The target is an Fe-S metabolism associated domain-containing protein from Alphaproteobacteria.

Target sequence: MRWAARRAILSFMDPDIQDLIDAFAALPGWEERYALLIDMGRALPPMDPALRTEGARVRGCTSNVWMVGGVKDGRFRFIADSDAQIVRGLIALLRELLHDRPAEEVAAADVEGVFAALGLAQHISASRRNGFSAMLARARDMAASG

Starting minibinder sequence: MATLEEIERNYYKGNPRRAARLFRAFLRSPEGREEFAEAFRRDLREGLALFRFYRRVLRAARRQ

Co-folded model of the target and the binder:
Amino acid sequence: MRWAARRAILSFMDPDIQDLIDAFAALPGWEERYALLIDMGRALPPMDPALRTEGARVRGCTSNVWMVGGVKDGRFRFIADSDAQIVRGLIALLRELLHDRPAEEVAAADVEGVFAALGLAQHISASRRNGFSAMLARARDMAASG
Amino acid sequence: MATLEEIERNYYKGNPRRAARLFRAFLRSPEGREEFAEAFRRDLREGLALFRFYRRVLRAARRQ
């Protein structure tokens, strides 16, 4: 990771996010980090099937992904689900970063930098990374529309 | 040096802020990182349980 990019990320990070990065960094390899991400996804509450509408679908994902959310009292909140374990892990990561945060902070959050800092990007398929970007873009749109 | 036993003791005695400080120090030290990694190498379930405990400690510290 380039010095300047890492410094900028650390300068703007929530301490809670830094704690998550520290836990991933302590792991010996990508397999353990991948397992950690999947484990985070196992704790993700399943989405009510009634909310899994065509309108809730996130385009650009090879697996089924649903996301609903918005801004209430200035705070962005969302739920999401997927039929793929690794995507549920990515959703859990997005929730750590964006859920129940001031809407203006969602737009400013360096989600891509945090994901890169977890050391998993080259071990997650291009289609899964594109799905993550699509979910992130949708979350940012929802936060900006409220 | 912070140990997992000391961290656990502080957490269960109702001192989550201290437990969190100790856990952060543990994971920033080479010895603590190796112990954390070794838990995963011994048994993935053990490693994941330790990670869940870490997050539980941090969340409790934020509430106080």

Every structure here, and the effect of every mutation, is inferred by computation rather than measured.

## Variant 1: L44R

L44R is predicted to improve binding greatly. In a binder loop, L44 rests against target A35, whereas the arginine only grazes it, so the contacts do not explain the gain. This loop position may simply suit a greasy side chain poorly. The variant becomes the parent, the design on which further mutations are made.

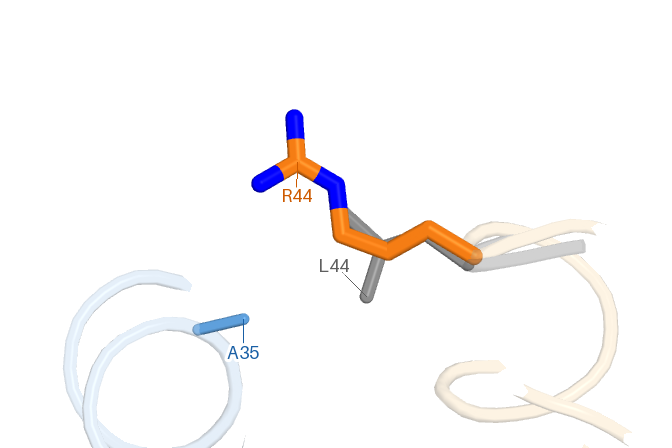
L44R beside target A35, with the old side chain in gray, the new one in orange and the target in blue. Only one of the repeated predictions is pictured each time, with dashes for its possible hydrogen bonds; only those that persist from model to model count as bonds in the text.

## Variant 2: R33K/E34R/D43S/L58V

In predicted binding, R33K/E34R/D43S/L58V leaves the binder far inferior to the parent. Binder R33 normally lies against target A26 and binder L58 against target D19, while binder E34 and D43 have no steady partner. The variant cannot be placed reliably on the target. Valine may be too short to reach D19, but any of the four mutations could be responsible, and none is kept.

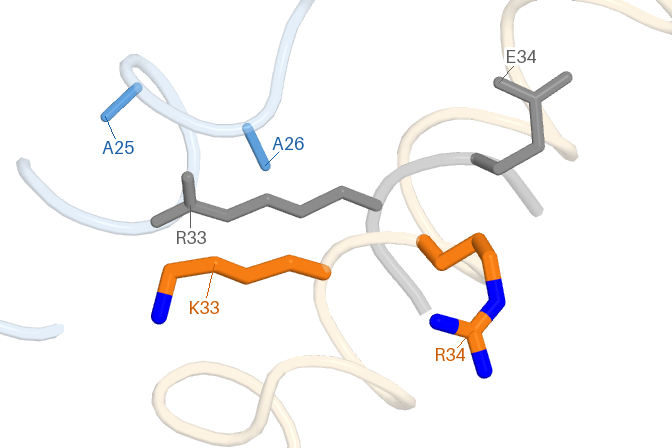
R33K/E34R with target A25 and A26.

## Variant 3: L27F/R28H/A37G

With L27F/R28H/A37G, the binder is expected to bind much more weakly, and the parent stays. In the parent, binder L27 touches target A23, binder R28 forms a salt bridge with target D22, and binder A37 meets target P28. No dependable complex emerges for the variant. A mostly neutral histidine would likely give up the salt bridge, and glycine may loosen the binder's third helix.

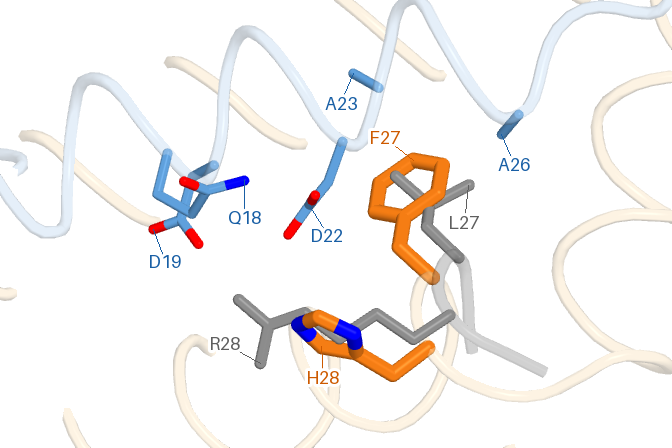
L27F/R28H with target D19, D22, A23 and A26.

## Variant 4: R33L

The binding prediction for R33L is a large loss. Binder R33, in the third helix, leans on target A26, and with leucine there the binder has no well-defined placement. Leucine could in principle cover an alanine too, so that contact does not account for the result. The position may need a flexible side chain with a polar tip. The parent keeps R33.

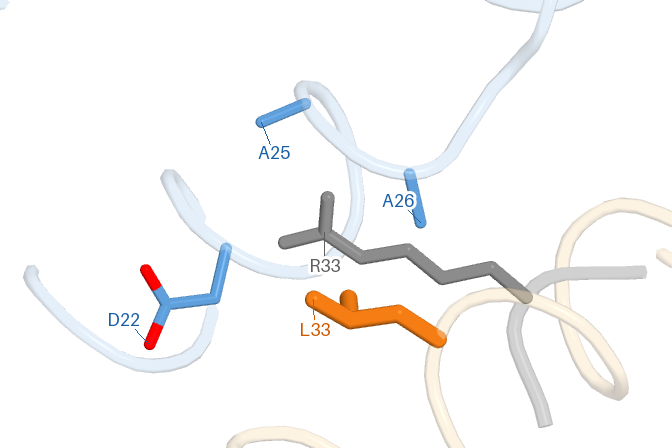
R33L with target D22, A25 and A26.

## Variant 5: F36M/L48M/F51Y/L58I

F36M/L48M/F51Y/L58I is predicted to impair binding severely and is dropped. These mutations rework much of the nonpolar interface. Binder F36 covers target A26 and L27, binder L48 meets target L36 and D39, and binder F51 sits among target L20, A23, L36 and M40. Binder L58 adds its contact with target D19. Reshaping them all may spoil the fit, but the variant's structure is too uncertain to show where.

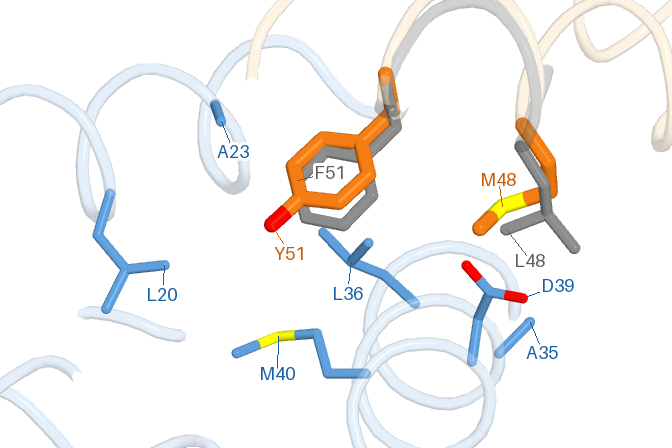
L48M/F51Y with target L20, A23, L36, D39 and M40.

## Variant 6: R24M/A37M/F40M/Y54W

As modelled, R24M/A37M/F40M/Y54W makes a far poorer binder than the parent, which is retained. R24M removes the charge that pairs with target D19. F40M takes an aromatic ring away from target L27, E32 and L36. A37M adds bulk beside target P28, and Y54W replaces a tyrosine that touches target A23 and hydrogen-bonds to the backbone of target D19. With no reliable complex to inspect, lost contacts and crowding are both plausible causes.

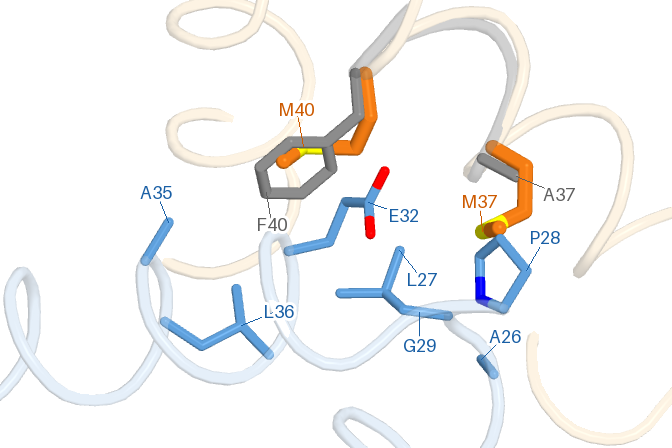
A37M/F40M, laid onto the parent's pose, with target L27, P28, E32 and L36.

## Variant 7: F51Y

Carrying F51Y alone, the binder is expected to bind far more weakly than the parent. Binder F51, in the fourth helix, occupies the nonpolar patch of target L20, A23, L36 and M40, and one added hydroxyl leaves the binder without a convincing placement. Burying a hydroxyl without a partner is costly, which may be the trouble while the neighbouring binder side chains remain as they are. The parent keeps F51.

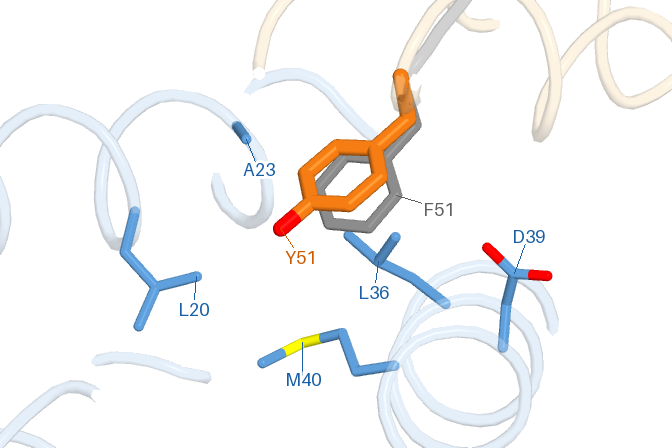
F51Y with target L20, A23, L36, D39 and M40.

## Variant 8: F36V/L48V/R52K/L58Y

The computed call for F36V/L48V/R52K/L58Y is a large loss of binding, so the parent stands. How the variant would sit is unclear. Valine is short and a poor helix former, so it may weaken the contacts of binder F36 with target A26 and L27, and of binder L48 with target L36 and D39. Lysine keeps the charge of binder R52, which pairs with target D39 near the like-charged target R42, while L58Y puts a large ring beside target D19.

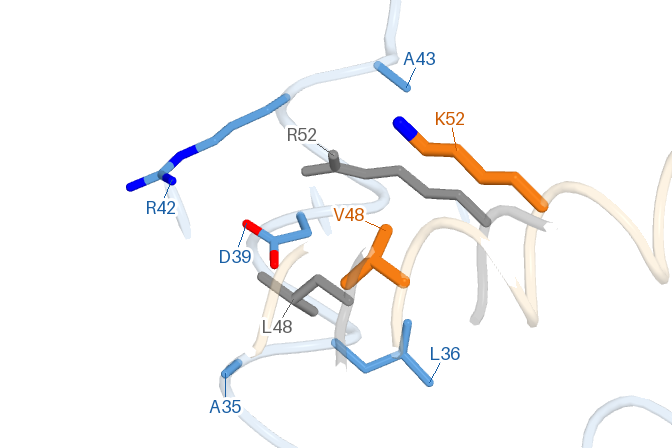
L48V/R52K with target L36, D39, R42 and A43.

## Variant 9: L27F/R28M/F51L

L27F/R28M/F51L is predicted to weaken binding sharply and is not kept. L27F enlarges the side chain facing target A23, R28M rules out the salt bridge to target D22, and F51L offers less surface to the patch around target L36 and M40. Each could contribute, but no trustworthy arrangement is found for the variant.

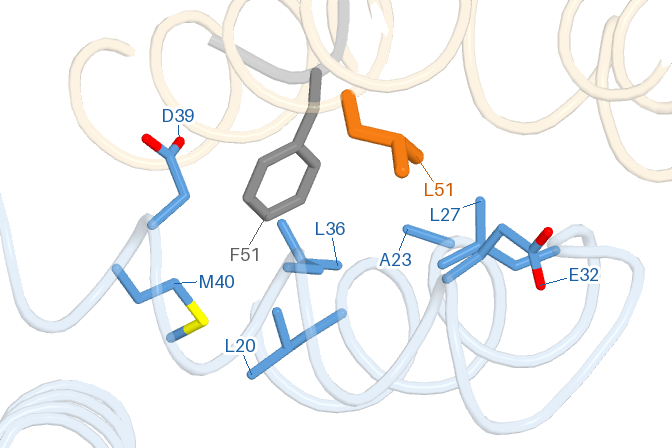
F51L with target L20, A23, L36 and M40.

## Variant 10: L48F/F51Y/L58N

In terms of predicted binding, L48F/F51Y/L58N makes the binder superior to the parent. Binder F48 keeps leucine's contacts with target L36 and D39 and extends to M40 and A43. Binder Y51 stays on target A23, L36 and M40 but leaves L20. Binder N58 still lies against target D19 and now hydrogen-bonds to it, which a leucine side chain cannot do.

Other contacts shift too. Binder F36 reaches target A23, binder R41 pairs with target E32, and binder R44 comes near the like charge of target R42. Binder R24 loses target D19, and binder L27 loses target A23.

Notice that F51Y, so damaging alone, is accepted here. Perhaps its companions reseat the fourth helix enough to accommodate the hydroxyl, though no single mutation can take the credit. All three join L44R in the new parent.

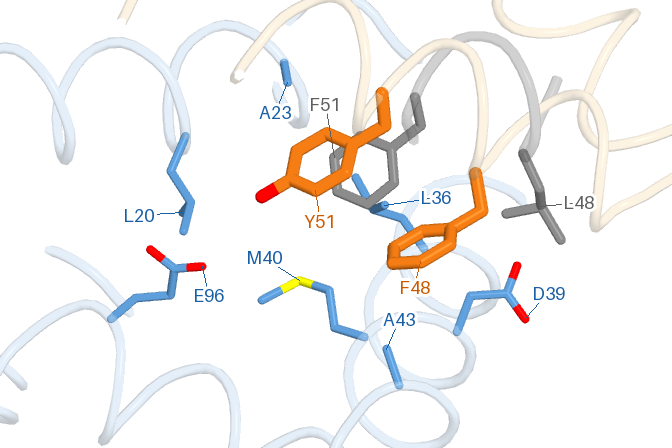
L48F/F51Y with target L20, A23, L36, D39, M40 and A43.

## Variant 11: A25E

With A25E, the binder is expected to bind about as strongly as the parent. Neither alanine nor glutamate at this position in the binder's second helix makes steady contact with the target, which probably explains why the added charge matters little. The mutation is not carried forward.

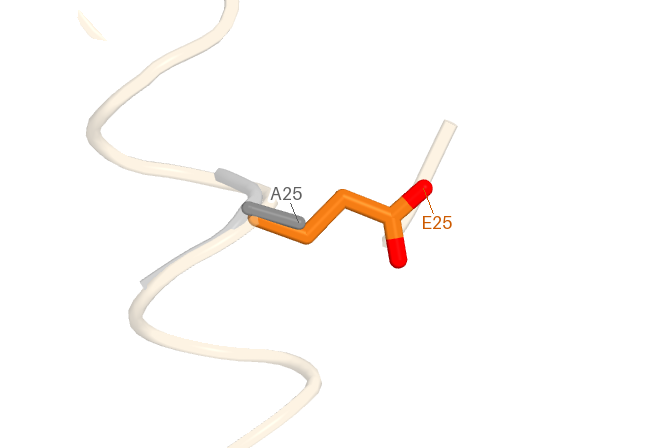
A25E on the binder, with no target residue close enough to be drawn.

## Variant 12: R33E/F36Y/R62K

For R33E/F36Y/R62K, the prediction is a large loss of binding. Binder E33 stays on target A26 and gains a salt bridge with target R2. Binder Y36 keeps the ring's contacts and adds a hydrogen bond to the backbone of target A23. Binder R62, however, touches target P15 and bridges both D16 and D19, whereas K62 pairs with target D14 and merely rests against D16.

Elsewhere, binder R24 regains target D19 and binder Y51 reaches target L20, but binder L27 leaves target A26, and binder R41 and R59 lose their salt bridges to target E32 and D16, respectively. The lost charge pairs may outweigh the new contacts. The parent is unchanged.

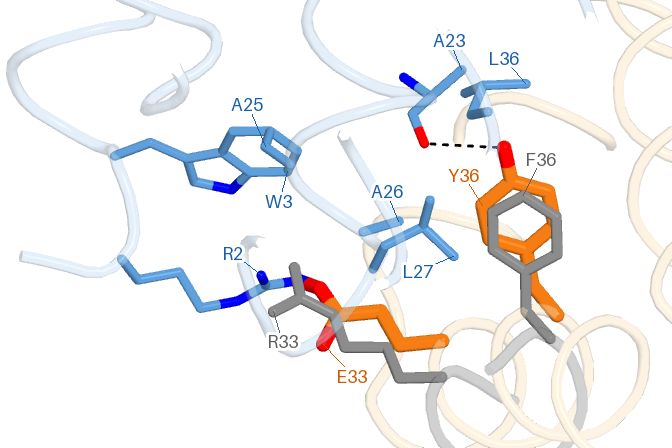
R33E/F36Y with target R2, A23, A26 and L27.

## Variant 13: L27S/R33I/F36A/R55L

L27S/R33I/F36A/R55L is computed to impair binding heavily and is discarded. Binder L27, R33 and F36 all gather on target A26, and serine and alanine would cover less of that area. Binder R55 lies along target L20, forms salt bridges with target D16 and E96, and hydrogen-bonds to the D16 backbone. Leucine can supply none of those polar bonds. The variant has no settled position, and damage at either site could be why.

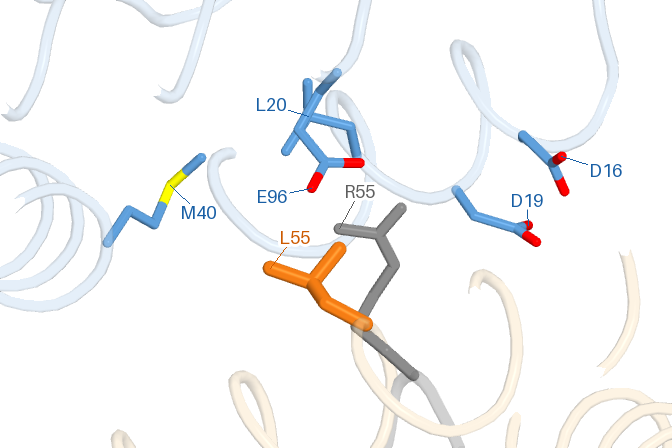
R55L with target D16, D19, L20 and E96.

## Variant 14: A37L/R44E/F48Y/N58R

In modelled binding, A37L/R44E/F48Y/N58R falls far below the parent and is set aside. Binder R44 touches target A35 and lies near target R42, so reversing its charge might seem helpful, yet no credible complex results. A37L may crowd target P28, and N58R may be too long to replace asparagine's hydrogen bond to target D19. F48Y adds a hydroxyl to the ring lying on target L36, D39, M40 and A43. This variant cannot separate these effects.

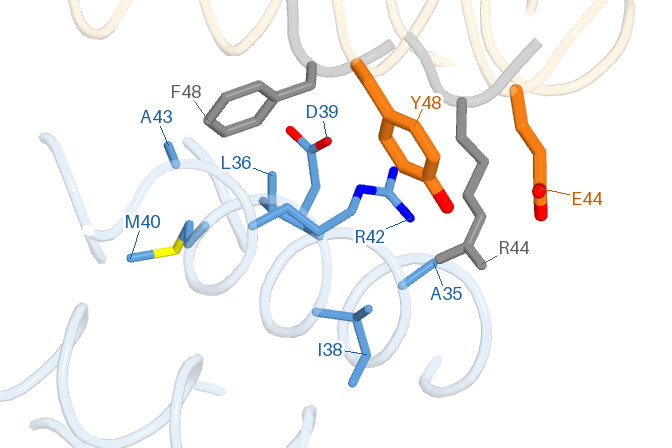
R44E/F48Y with target A35, L36, D39, M40, R42 and A43.

## Variant 15: L27A/R44H/R62Y

The binder with L27A/R44H/R62Y is predicted to bind much more weakly, and the parent remains. L27A shortens a side chain touching target A26, and R44H alters the loop beside target A35. R62Y removes the charge that pairs with target D16 and D19. As in variant 12, losing binder R62 is a reasonable suspect, but it is not tested alone, and this complex is too uncertain to read.

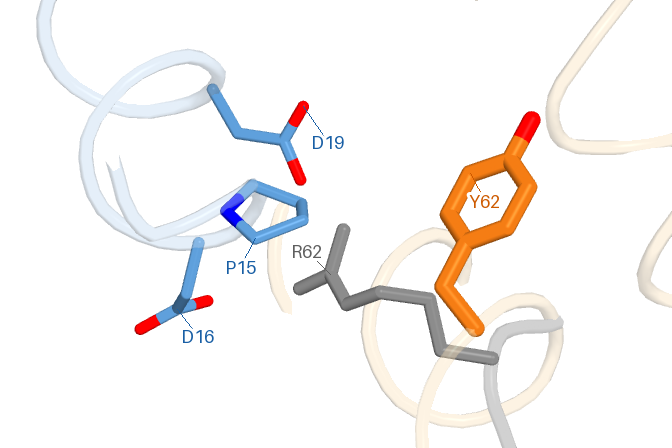
R62Y, laid onto the parent's pose, with target P15, D16 and D19.

## Variant 16: M1P/E8R/R33Q/R44N

The predicted result of M1P/E8R/R33Q/R44N is a gain in binding. Binder positions 1 and 8 make no steady target contact before or after. Binder Q33 preserves the contact with target A26, consistent with a flexible, polar-tipped side chain serving where leucine does not. Binder N44 gives up target A35 but no longer holds a positive charge near target R42, which may ease repulsion. Binder A37, F40 and R41 also settle against target E32. The individual contributions are unknown, and all four mutations pass into the new parent.

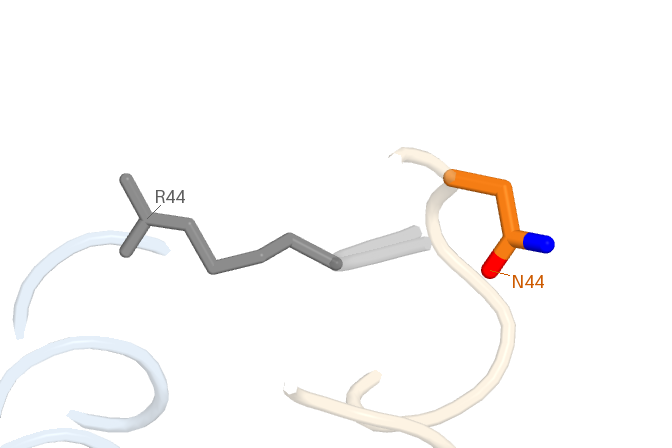
R44N, with the earlier binder laid onto the variant's pose and no target residue close enough to be drawn.

## Variant 17: F48Y

F48Y is predicted to make essentially no difference to binding. Tyrosine covers target L36, D39, M40 and A43 just as phenylalanine does, so the ring appears to be what matters. This suggests that the other mutations drive the loss in variant 14, although the parent there is different. The binder keeps F48.

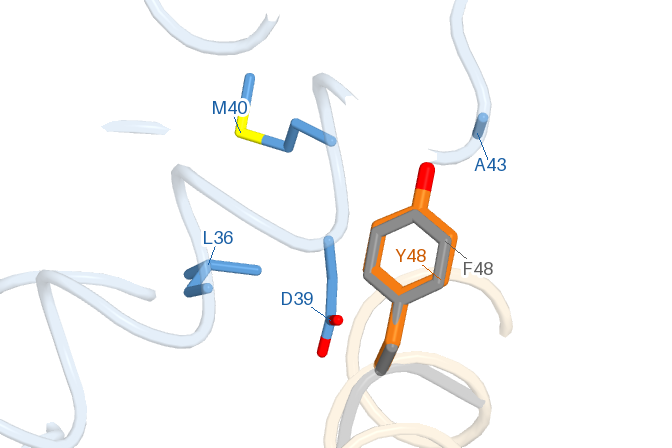
F48Y with target L36, D39, M40 and A43.

## The best design and what the target favors

Variant 16 is the best design overall. It differs from the start by M1P/E8R/R33Q/L44N/L48F/F51Y/L58N, has a confidently modelled interface, and is predicted to bind far better than the starting minibinder.

Final sequence: PATLEEIRRNYYKGNPRRAARLFRAFLRSPEGQEEFAEAFRRDNREGFALYRFYRRVNRAARRQ

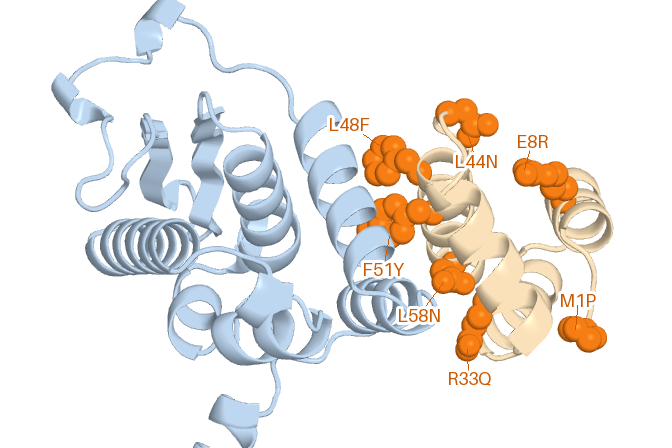
The whole final complex, with the target in pale blue, the binder in pale orange and the side chains that differ from the start as orange spheres.

The predictions favor an aromatic core on the binder's third and fourth helices. Binder F36 and F40 cover the surface around target A26, L27 and A35, while binder Y51 and Y54 meet around target A23. At binder position 48, either phenylalanine or tyrosine spans target L36, D39, M40 and A43. Tyrosine at 51 is favored only in designs that also have a ring at 48 and asparagine at 58.

Around that core, the favored designs answer the target's acidic residues with arginines and hydrogen-bond donors. Binder R55 and R59 pair with target D16 and E96, binder R62 with target D16 and D19, and binder R41 with target E32, while binder N58 hydrogen-bonds to target D19. Glutamine or arginine suits binder position 33, asparagine or arginine suits 44, and the best designs keep a small alanine at 37 against target P28.

The predictions argue most directly against leucine at binder position 33 or 44, and against F51Y by itself. They also disfavor shrinking the aromatic core or replacing binder R55 or R62, although that evidence comes only from combined mutations.